# Substitutions in a nanobody against a CheY-like response regulator

The target is a CheY-like response regulator from Methanocella, or possibly one domain of it.

Target sequence: MPMIECSPACRVGIAIVEDEKELVKVYEKAFSRRKIEICFIAYDGLEAVKLYLSCTPRPHAVLMDYRLPIMNGLEATSEIKKIDPEAKVIFLSADVSVRDDAMKAGAFAFLKKPASLKEILDTVQKALGRIPAV

Starting nanobody, numbered sequentially along the chain: DVQLVESGGGVVQPGGSLRLSCVASGYTSSFLYTGWYRQAPGKEREKVAHITSSGFTEYADSAKGRFTISRDESKNTVYLQMNSLRPEDTAAYYCRAIPLDSIEWYWGQGTLVTVSS

Predicted starting complex, target first:
């Protein structure tokens, strides 16, 4: 697959994988206020896998929703980790029953929806290495 | 040249079973995603189930508990085992797949499933 040159900011930035466009706008605004660079935005799990693979440099972290069209977040996380075991995926789900599966797939963290913007921002900054993980 | 060929369709009574096969040829790498879709007369095509290259599966609500998707990599084949068939399962069934290193989706020709007494 041809590699796509992505913004150098991807090395220190995040990818957003979320099918609800209004929620993506909320994340964009929140991340902008904290000077968190957005590497790419994907609206389904298959798109996320393909963008992650083709991006050079790859995003430092991925904010991954569970319920997605085509491929769900667990499937996408597993495919990404298969290709890049060092990927840092922050998993978001309203369904806590998938927590163990997400962590077994190699997720960096699991957040239950609805999560506050504070919780999401704190977790994103830990994944980006801006604050210590607990 | 990538080709997907479905087989295993037919006419069965309600409560019966069928196993559909989707055989891929013309490609040597794994498909990232292989799915079964169906289209009943007058309706839009809808997903029934899919399987990823990592072996994860997902089912439409209408298929859960009755249908099982599986893969045999040695035969380049994805199966859909359909049990407890109902008249509303009557449709043309299609497989759809995308390789990891392609932007193009591939579709099979379809195989007809008819569930009637």
């Amino acid at each position: 697959m041809p590699m796509i040159e992505c913004s150098p900011a991807c090395r220190v930035g995040i990818a957003i994988v979320e099918d609800e466009k209004e929620l993506v706008k909320v994340y964009e605004k929140a991340f902008s206020r904290r000077k968190i660079e957005i590497c790419f935005i994907a609206y389904d799990g298959l798109e996320a896998v393909k963008l992650y693979l083709s991006c050079t440099p790859r995003p430092h972290a991925v904010l991954m929703d569970y319920r997605l069209p085509i491929m769900n977040g667990l499937e996408a996380t597993s495919e990404i980790k298969k290709i890049d075991p060092e990927a840092k995926v922050i998993f978001l789900s309203a369904d806590v029953s998938v927590r163990d599966d997400a962590m077994k797939a190699g997720a960096f963290a699991f957040l239950k929806k609805p999560a506050s913007l504070k919780e999401i921002l704190d977790t994103v900054q830990k994944a980006l290495g801006r604050i210590p993980a607990v | 040249d990538v080709q997907l060929v479905e087989s295993g369709g037919g006419v069965v009574q309600p409560g019966g079973s069928l196993r559909l096969s989707c055989v891929a040829s013309g490609y040597t790498s794994s498909f990232l995603y292989t799915g079964w879709y169906r289209q009943a007369p007058g309706k839009e095509r809808e997903k029934v189930a899919h399987i990823t290259s990592s072996g994860f599966t997902e089912y439409a609500d209408s298929a859960k508990g009755r249908f099982t998707i599986s893969r045999d990599e040695s035969k380049n084949t994805v199966y859909l085992q359909m049990n407890s068939l109902r008249p509303e399962d009557t449709a043309a069934y299609y497989c759809r797949a995308i390789p990891l290193d392609s932007i193009e989706w591939y579709w099979g020709q379809g195989t007809l499933v008819t569930v009637s007494s």

All structures and binding outcomes here are computed predictions, not measurements.

## Round 1: Y33F

The starting nanobody serves as the first template. Its Tyr33, in CDR1, rests against Ile70 and Met71 in a loop of the target, and Y33F removes the hydroxyl from the ring.

The variant is predicted to bind about as well as the template, which stays as it is. Phe33 touches the same target residues, suggesting that the ring does the work against these hydrophobic side chains and the hydroxyl adds little.

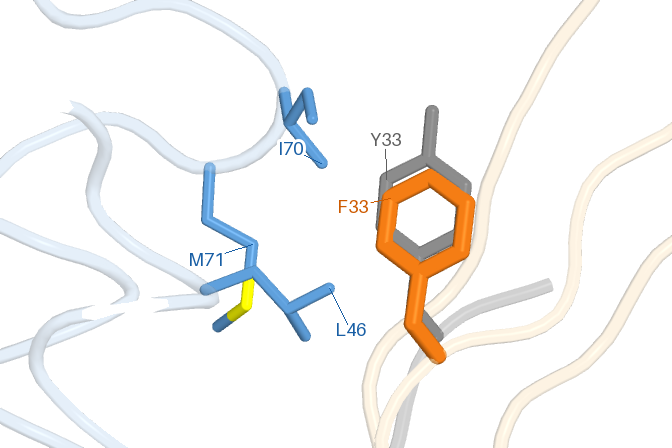
Y33F beside Leu46, Ile70 and Met71, with the old side chain in gray, the new one in orange and target residues in blue. Only one of the repeated predictions is pictured each time, with dashes for its possible hydrogen bonds; a bond that most other predictions lack is treated as absent in the text.

## Round 2: L32R

Next door in CDR1, Leu32 nestles among the target's Leu46, Val49, Lys50, Met71 and Glu79. L32R puts a long, positively charged side chain in its place.

Predicted binding is far worse, and the template keeps its leucine. No reliable bound arrangement emerges for the variant. The likely trouble is that much of this site is hydrophobic, a poor home for a polar group that prefers water, even with the target's Glu79 nearby.

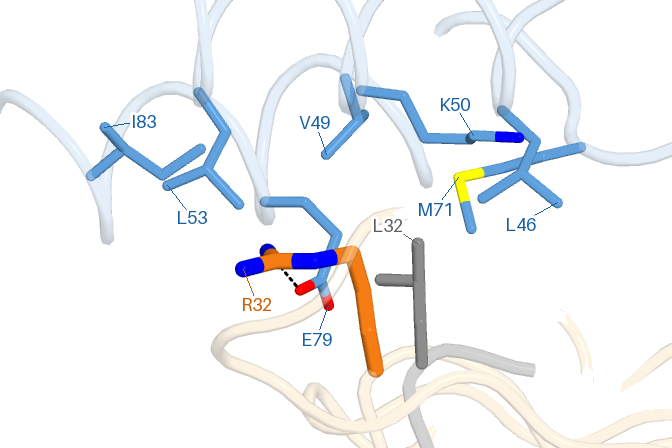
L32R among target residues including Leu46, Val49, Lys50, Met71 and Glu79.

## Round 3: S54E

Ser54 in CDR2 hydrogen bonds to the target's Glu79 through both its side chain and its backbone. S54E makes the side chain longer and negatively charged.

This design is predicted to bind much worse and is dropped. Its placement on the target is uncertain, but chemistry suggests a cause: glutamate cannot donate a hydrogen bond as the serine hydroxyl does, and it would bring its own negative charge up to that of Glu79.

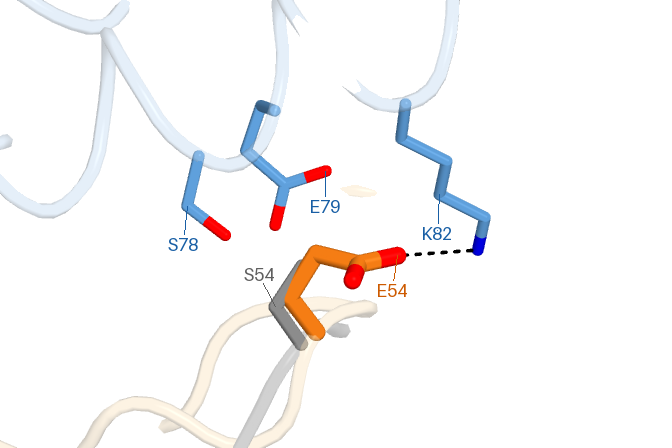
S54E with the target's Ser78, Glu79 and Lys82.

## Round 4: H50W

The nanobody's His50, in CDR2, lies against the target's Glu75 and forms a hydrogen bond with it. H50W exchanges the small ring for a double ring.

With tryptophan, the nanobody is predicted to bind far worse, so His50 stays. The modelled complex is too uncertain to read contacts from. Tryptophan can also donate a hydrogen bond, but its bulk may keep it from lining up with Glu75.

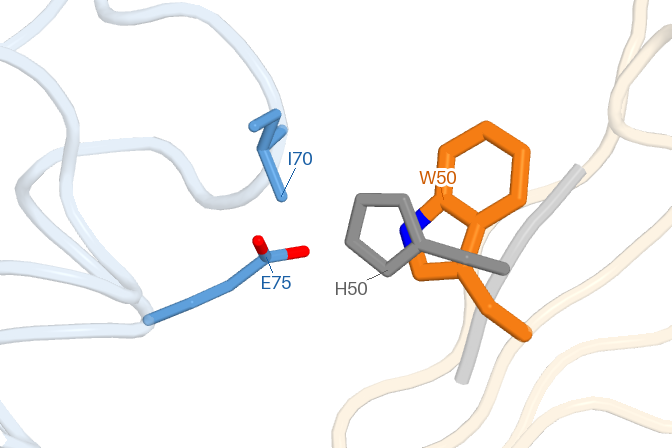
H50W near the target's Ile70 and Glu75.

## Round 5: L32N

L32N changes the CDR1 leucine that touches the target's Leu46, Val49, Lys50, Met71 and Glu79. Asparagine is close to leucine in size, but ends in a polar amide.

The prediction is for much worse binding, and the substitution is discarded. Again there is no trustworthy model of the complex. Since a compact, neutral residue fares badly just as arginine does, losing the hydrophobic side chain is a likelier common cause than length or charge.

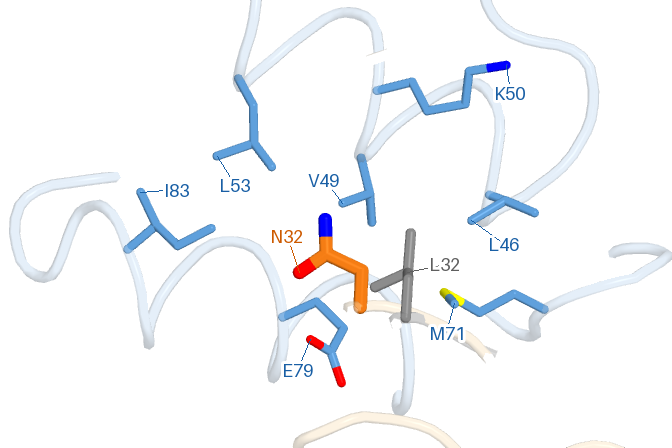
L32N and its surroundings on the target, including Leu46, Val49, Met71 and Glu79.

## Round 6: L100M

In CDR3, Leu100 leans on the target's Leu53 while its backbone hydrogen bonds to the target's Lys50. L100M swaps in an unbranched, more flexible hydrophobic side chain.

Predicted binding is essentially unchanged, and the template retains Leu100. Met100 only brushes the target's Met1, Lys50, Leu53 and Glu79. That such light contact costs nothing evident suggests this position need not fit snugly.

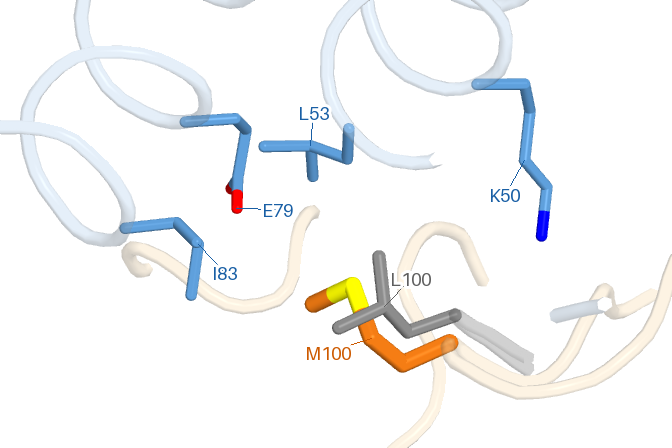
L100M with the target's Lys50, Leu53, Glu79 and Ile83.

## Round 7: L100Y

L100Y replaces the same leucine, with its contacts to the target's Leu53 and Lys50, by a large aromatic residue.

The tyrosine variant is predicted to bind worse and is set aside. It yields no dependable binding geometry, so the cause is open. A rigid ring with a polar tip may be harder to accommodate here than leucine or methionine.

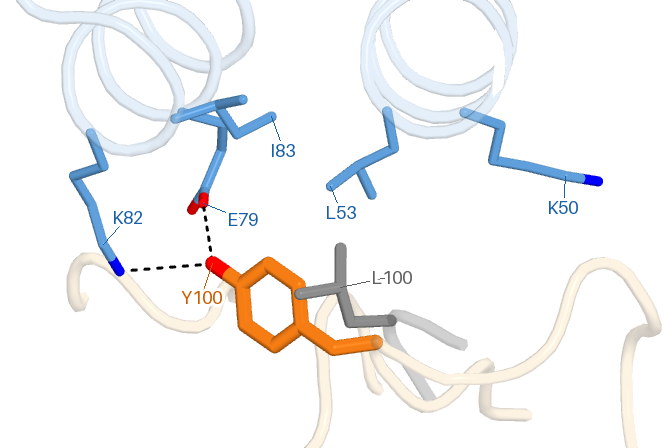
L100Y near target residues including Lys50, Leu53, Lys82 and Ile83.

## Round 8: S54T

Ser54 of the nanobody offers side-chain and backbone hydrogen bonds to the target's Glu79. S54T keeps the hydroxyl and adds a methyl group.

This variant is predicted to bind better, and it becomes the template. Thr54 preserves the bonds to Glu79, adds one to the target's Ser78, and fits closely against both residues. Nearby, the nanobody's Thr52 loses its own hydrogen bond to Glu79. Threonine probably helps by covering more of the target's helix while still supplying the donor that glutamate lacks.

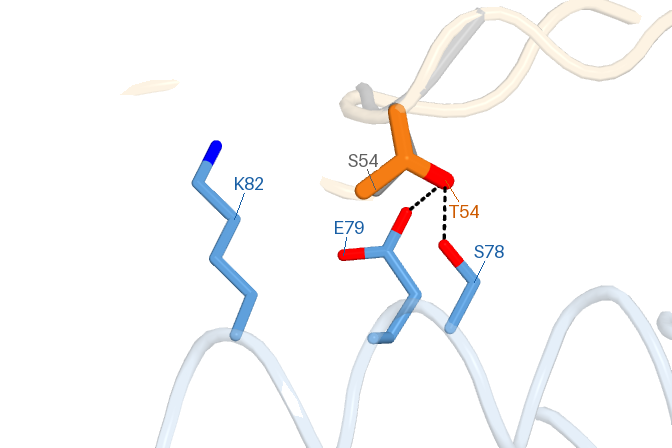
S54T beside Ser78, Glu79 and Lys82 of the target.

## Round 9: I103D

Ile103 in CDR3 touches Met1 and Pro2 at the target's N-terminus. I103D trades this hydrophobic residue for a short acidic one.

Predicted binding improves, and Asp103 joins the template. The new side chain only grazes the target's Lys50, so direct contacts do not explain the gain. A loose attraction to the lysine's positive charge is possible, though no salt bridge appears.

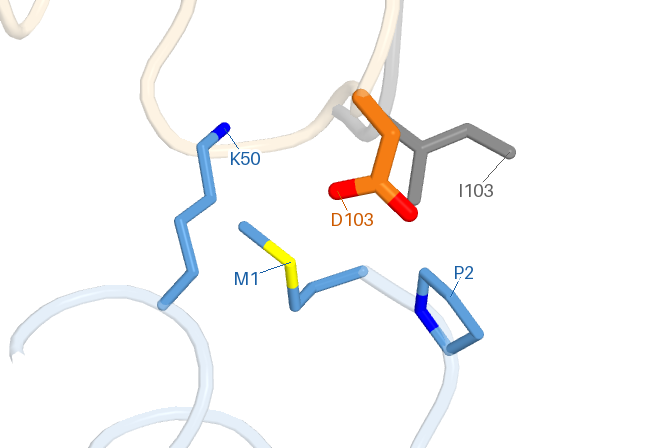
I103D with the target's Met1, Pro2 and Lys50.

## Round 10: T52V

Thr52 in CDR2 sits against the target's Met71 and Glu75, with no hydrogen bond to Glu79 since round 8. T52V replaces its hydroxyl with a methyl group, keeping nearly the same shape.

The valine design is predicted to bind better and is carried forward. Val52 contacts Met71 and Glu75, and now Glu79 as well. A hydroxyl with no partner is costly to bury, so a nonpolar group likely sits more comfortably against the methionine and the carbon stems of the glutamates.

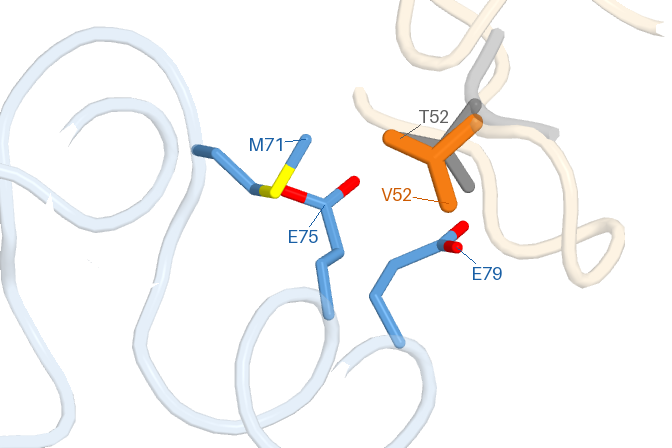
T52V among the target's Met71, Glu75 and Glu79.

## Round 11: E58N and I98S

Two substitutions arrive together. E58N removes a negative charge in CDR2 that lies close to the target's Glu75, also negative. I98S puts a small polar residue in CDR3, where Ile98 touches the target's Leu46 and Lys50.

Together they are predicted to bind better than the template, and both are kept. Asn58 makes only glancing contact with the target's Asn72 and Glu75, while Ser98 hydrogen bonds to Lys50. Elsewhere, the nanobody's Tyr33 gains contact with Leu46, and its Leu100 loses the backbone bond to Lys50. Relief of charge repulsion and the new serine bond are both plausible contributors, but neither substitution is tested alone.

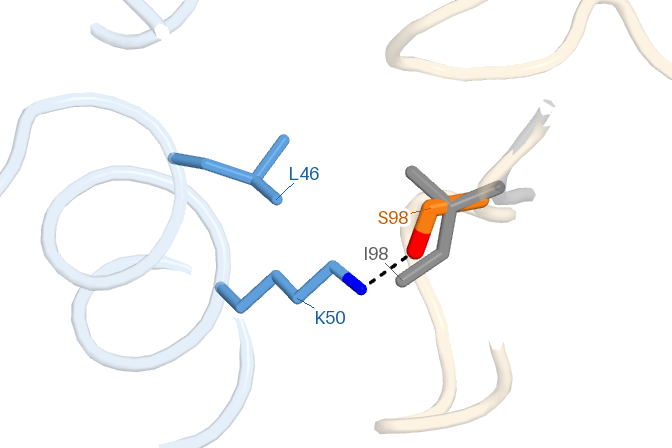
I98S next to the target's Leu46 and Lys50.

## Round 12: L32N

L32N is now made in the updated template, where Leu32 still contacts the target's Leu46, Val49, Lys50, Met71 and Glu79.

The nanobody is predicted to bind far worse, leaving Leu32 in place. This time the model shows Asn32 beside the same target residues, but scarcely in contact with any. That supports the idea that leucine fills a hydrophobic site which a polar amide cannot use.

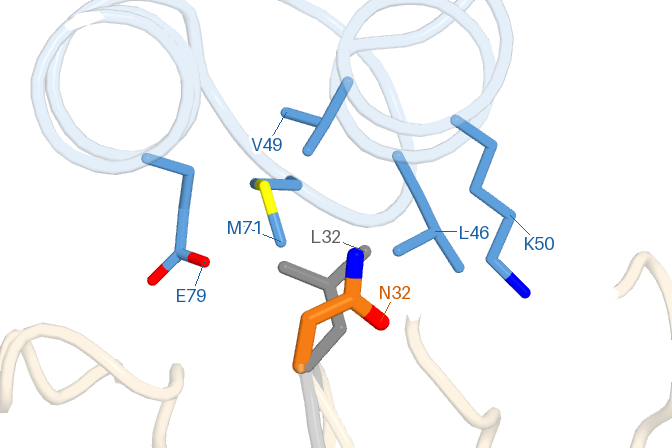
L32N with Leu46, Val49, Lys50, Met71 and Glu79 of the target.

## Round 13: T54S

In the current template, Thr54 hydrogen bonds to the target's Ser78 and Glu79 and lies snugly against both, as well as Lys82. T54S restores the starting serine.

The reversal is predicted to bind worse, so threonine remains. Ser54 still makes the hydrogen bonds to Ser78 and Glu79, but the close packing is gone. This points to the methyl group as the source of threonine's advantage.

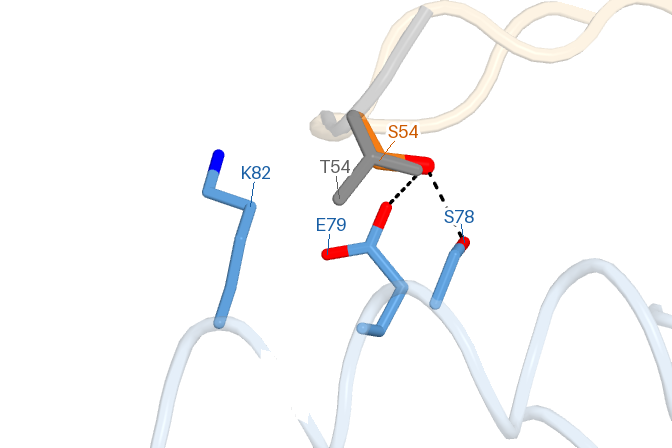
T54S alongside the target's Ser78, Glu79 and Lys82.

## Round 14: V52I

The nanobody's Val52 touches the target's Met71, Glu75 and Glu79. V52I extends one branch by a carbon.

There is no real difference in predicted binding, and the template keeps valine. Ile52 meets the same target residues. The site seems to welcome a branched nonpolar side chain without rewarding extra size.

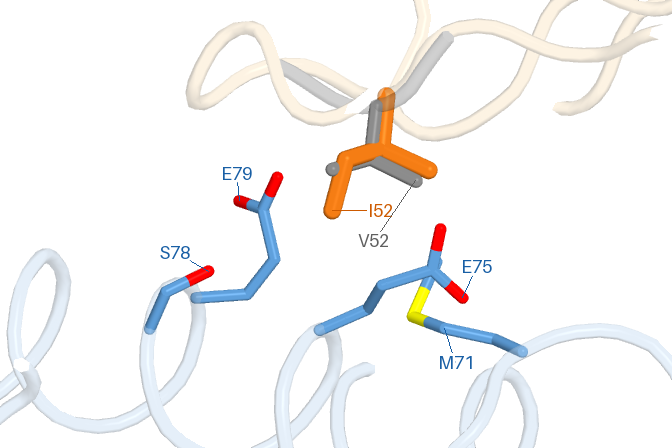
V52I with the target's Met71, Glu75, Ser78 and Glu79.

## Round 15: L32R

L32R is also tried in the updated template, replacing the leucine held among the target's Leu46, Val49, Lys50, Met71 and Glu79.

Binding is predicted to be much worse, and arginine is not adopted. Arg32 touches Val49 and forms a salt bridge with Glu79, but gives up the contacts with Leu46, Lys50 and Met71 and comes close to the target's positively charged Lys82. The salt bridge apparently cannot pay for the lost packing and the nearby like charge.

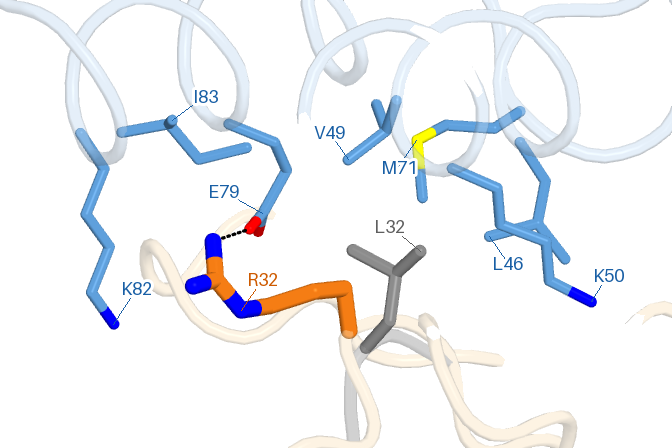
L32R among target residues including Val49, Met71, Glu79 and Lys82.

## Round 16: L100I

Leu100 in CDR3 now contacts only the target's Leu53. L100I moves the side chain's branch point closer to the backbone.

The two designs are predicted to bind about equally, so Leu100 stays. Ile100 reaches the target's Val49 as well as Leu53, to no evident benefit. Along with the methionine result, this suggests that several nonaromatic hydrophobic residues serve equally well here.

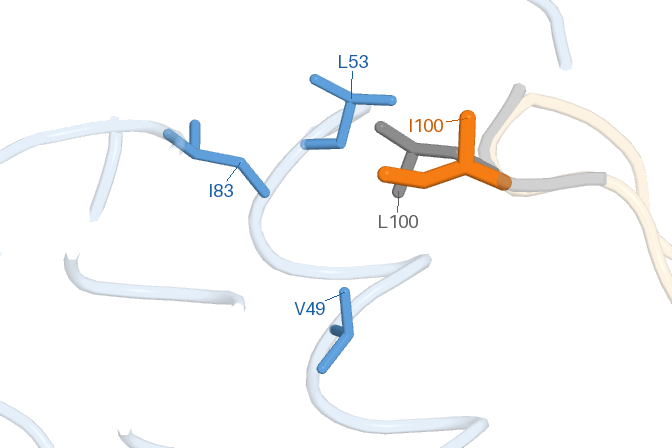
L100I near the target's Val49, Leu53 and Ile83.

## Round 17: T57V

Thr57 in CDR2 makes only faint contact with the target's Glu75. T57V is the same hydroxyl-to-methyl exchange made earlier at position 52.

Predicted binding holds level, and the template is unchanged. Val57 is just as loosely associated with Glu75. The exchange probably matters little when the side chain is not pressed against the target.

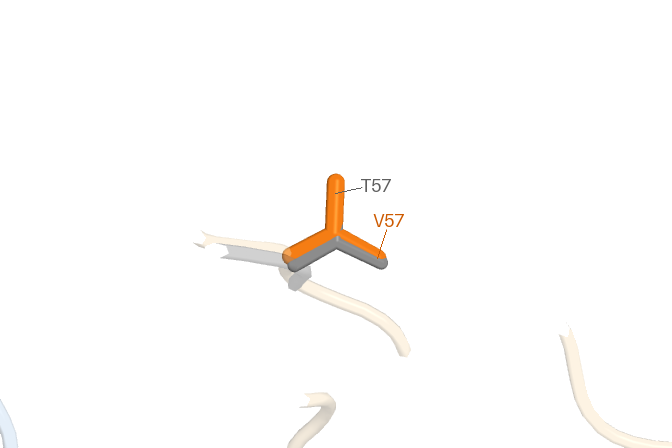
Close-up of T57V, with no target residue near enough to be drawn.

## The final design

The best design is the template from round 11, carrying T52V, S54T, E58N, I98S and I103D. It is predicted to bind far better than the starting nanobody, and its interface is modelled with confidence.

Final sequence: DVQLVESGGGVVQPGGSLRLSCVASGYTSSFLYTGWYRQAPGKEREKVAHIVSTGFTNYADSAKGRFTISRDESKNTVYLQMNSLRPEDTAAYYCRASPLDSDEWYWGQGTLVTVSS

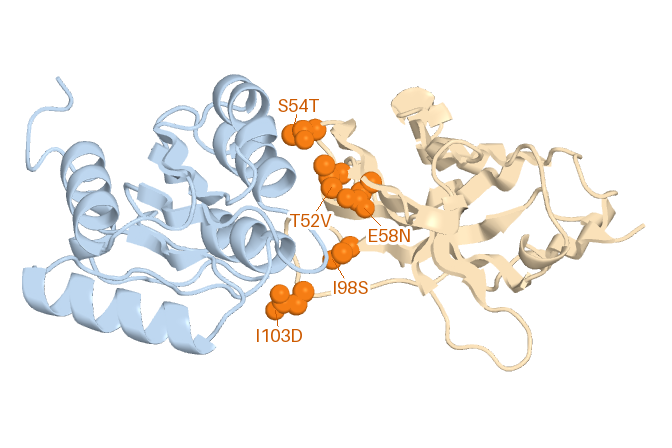
The whole final complex, with the target in pale blue, the nanobody in pale orange and the side chains that differ from the start as orange spheres.

## What this target wants from a binder

The predictions favor a hydrophobic anchor in CDR1. The nanobody's Leu32 fills the site around the target's Leu46, Val49 and Met71, and an aromatic ring at position 33, tyrosine or phenylalanine, covers the target's Ile70 and Met71. The nanobody's Trp105 and Phe56 add contacts, with Leu46 and Ile70 and with Leu74, Glu75 and Ser78 respectively, though neither is varied here.

Along the target's acidic helix, the predictions favor compact hydrogen bond donors with close packing. In CDR2, His50 pairs with Glu75, Ser53 with Glu79, and Thr54 with Ser78 and Glu79. Position 52, tucked among them, does best with valine or isoleucine.

In CDR3, Ser98 and the backbones of Pro99 and Ser102 hydrogen bond to the target's Lys50. Serine at 98 and neutral asparagine at 58 are favored as a pair, with their separate effects unknown. Position 100 accepts leucine, isoleucine or methionine, and position 103 prefers aspartate to isoleucine for reasons the contacts leave unclear.

The predictions argue most strongly against polar or charged residues at nanobody position 32, glutamate at 54 and bulky tryptophan at 50, and less strongly against tyrosine at 100.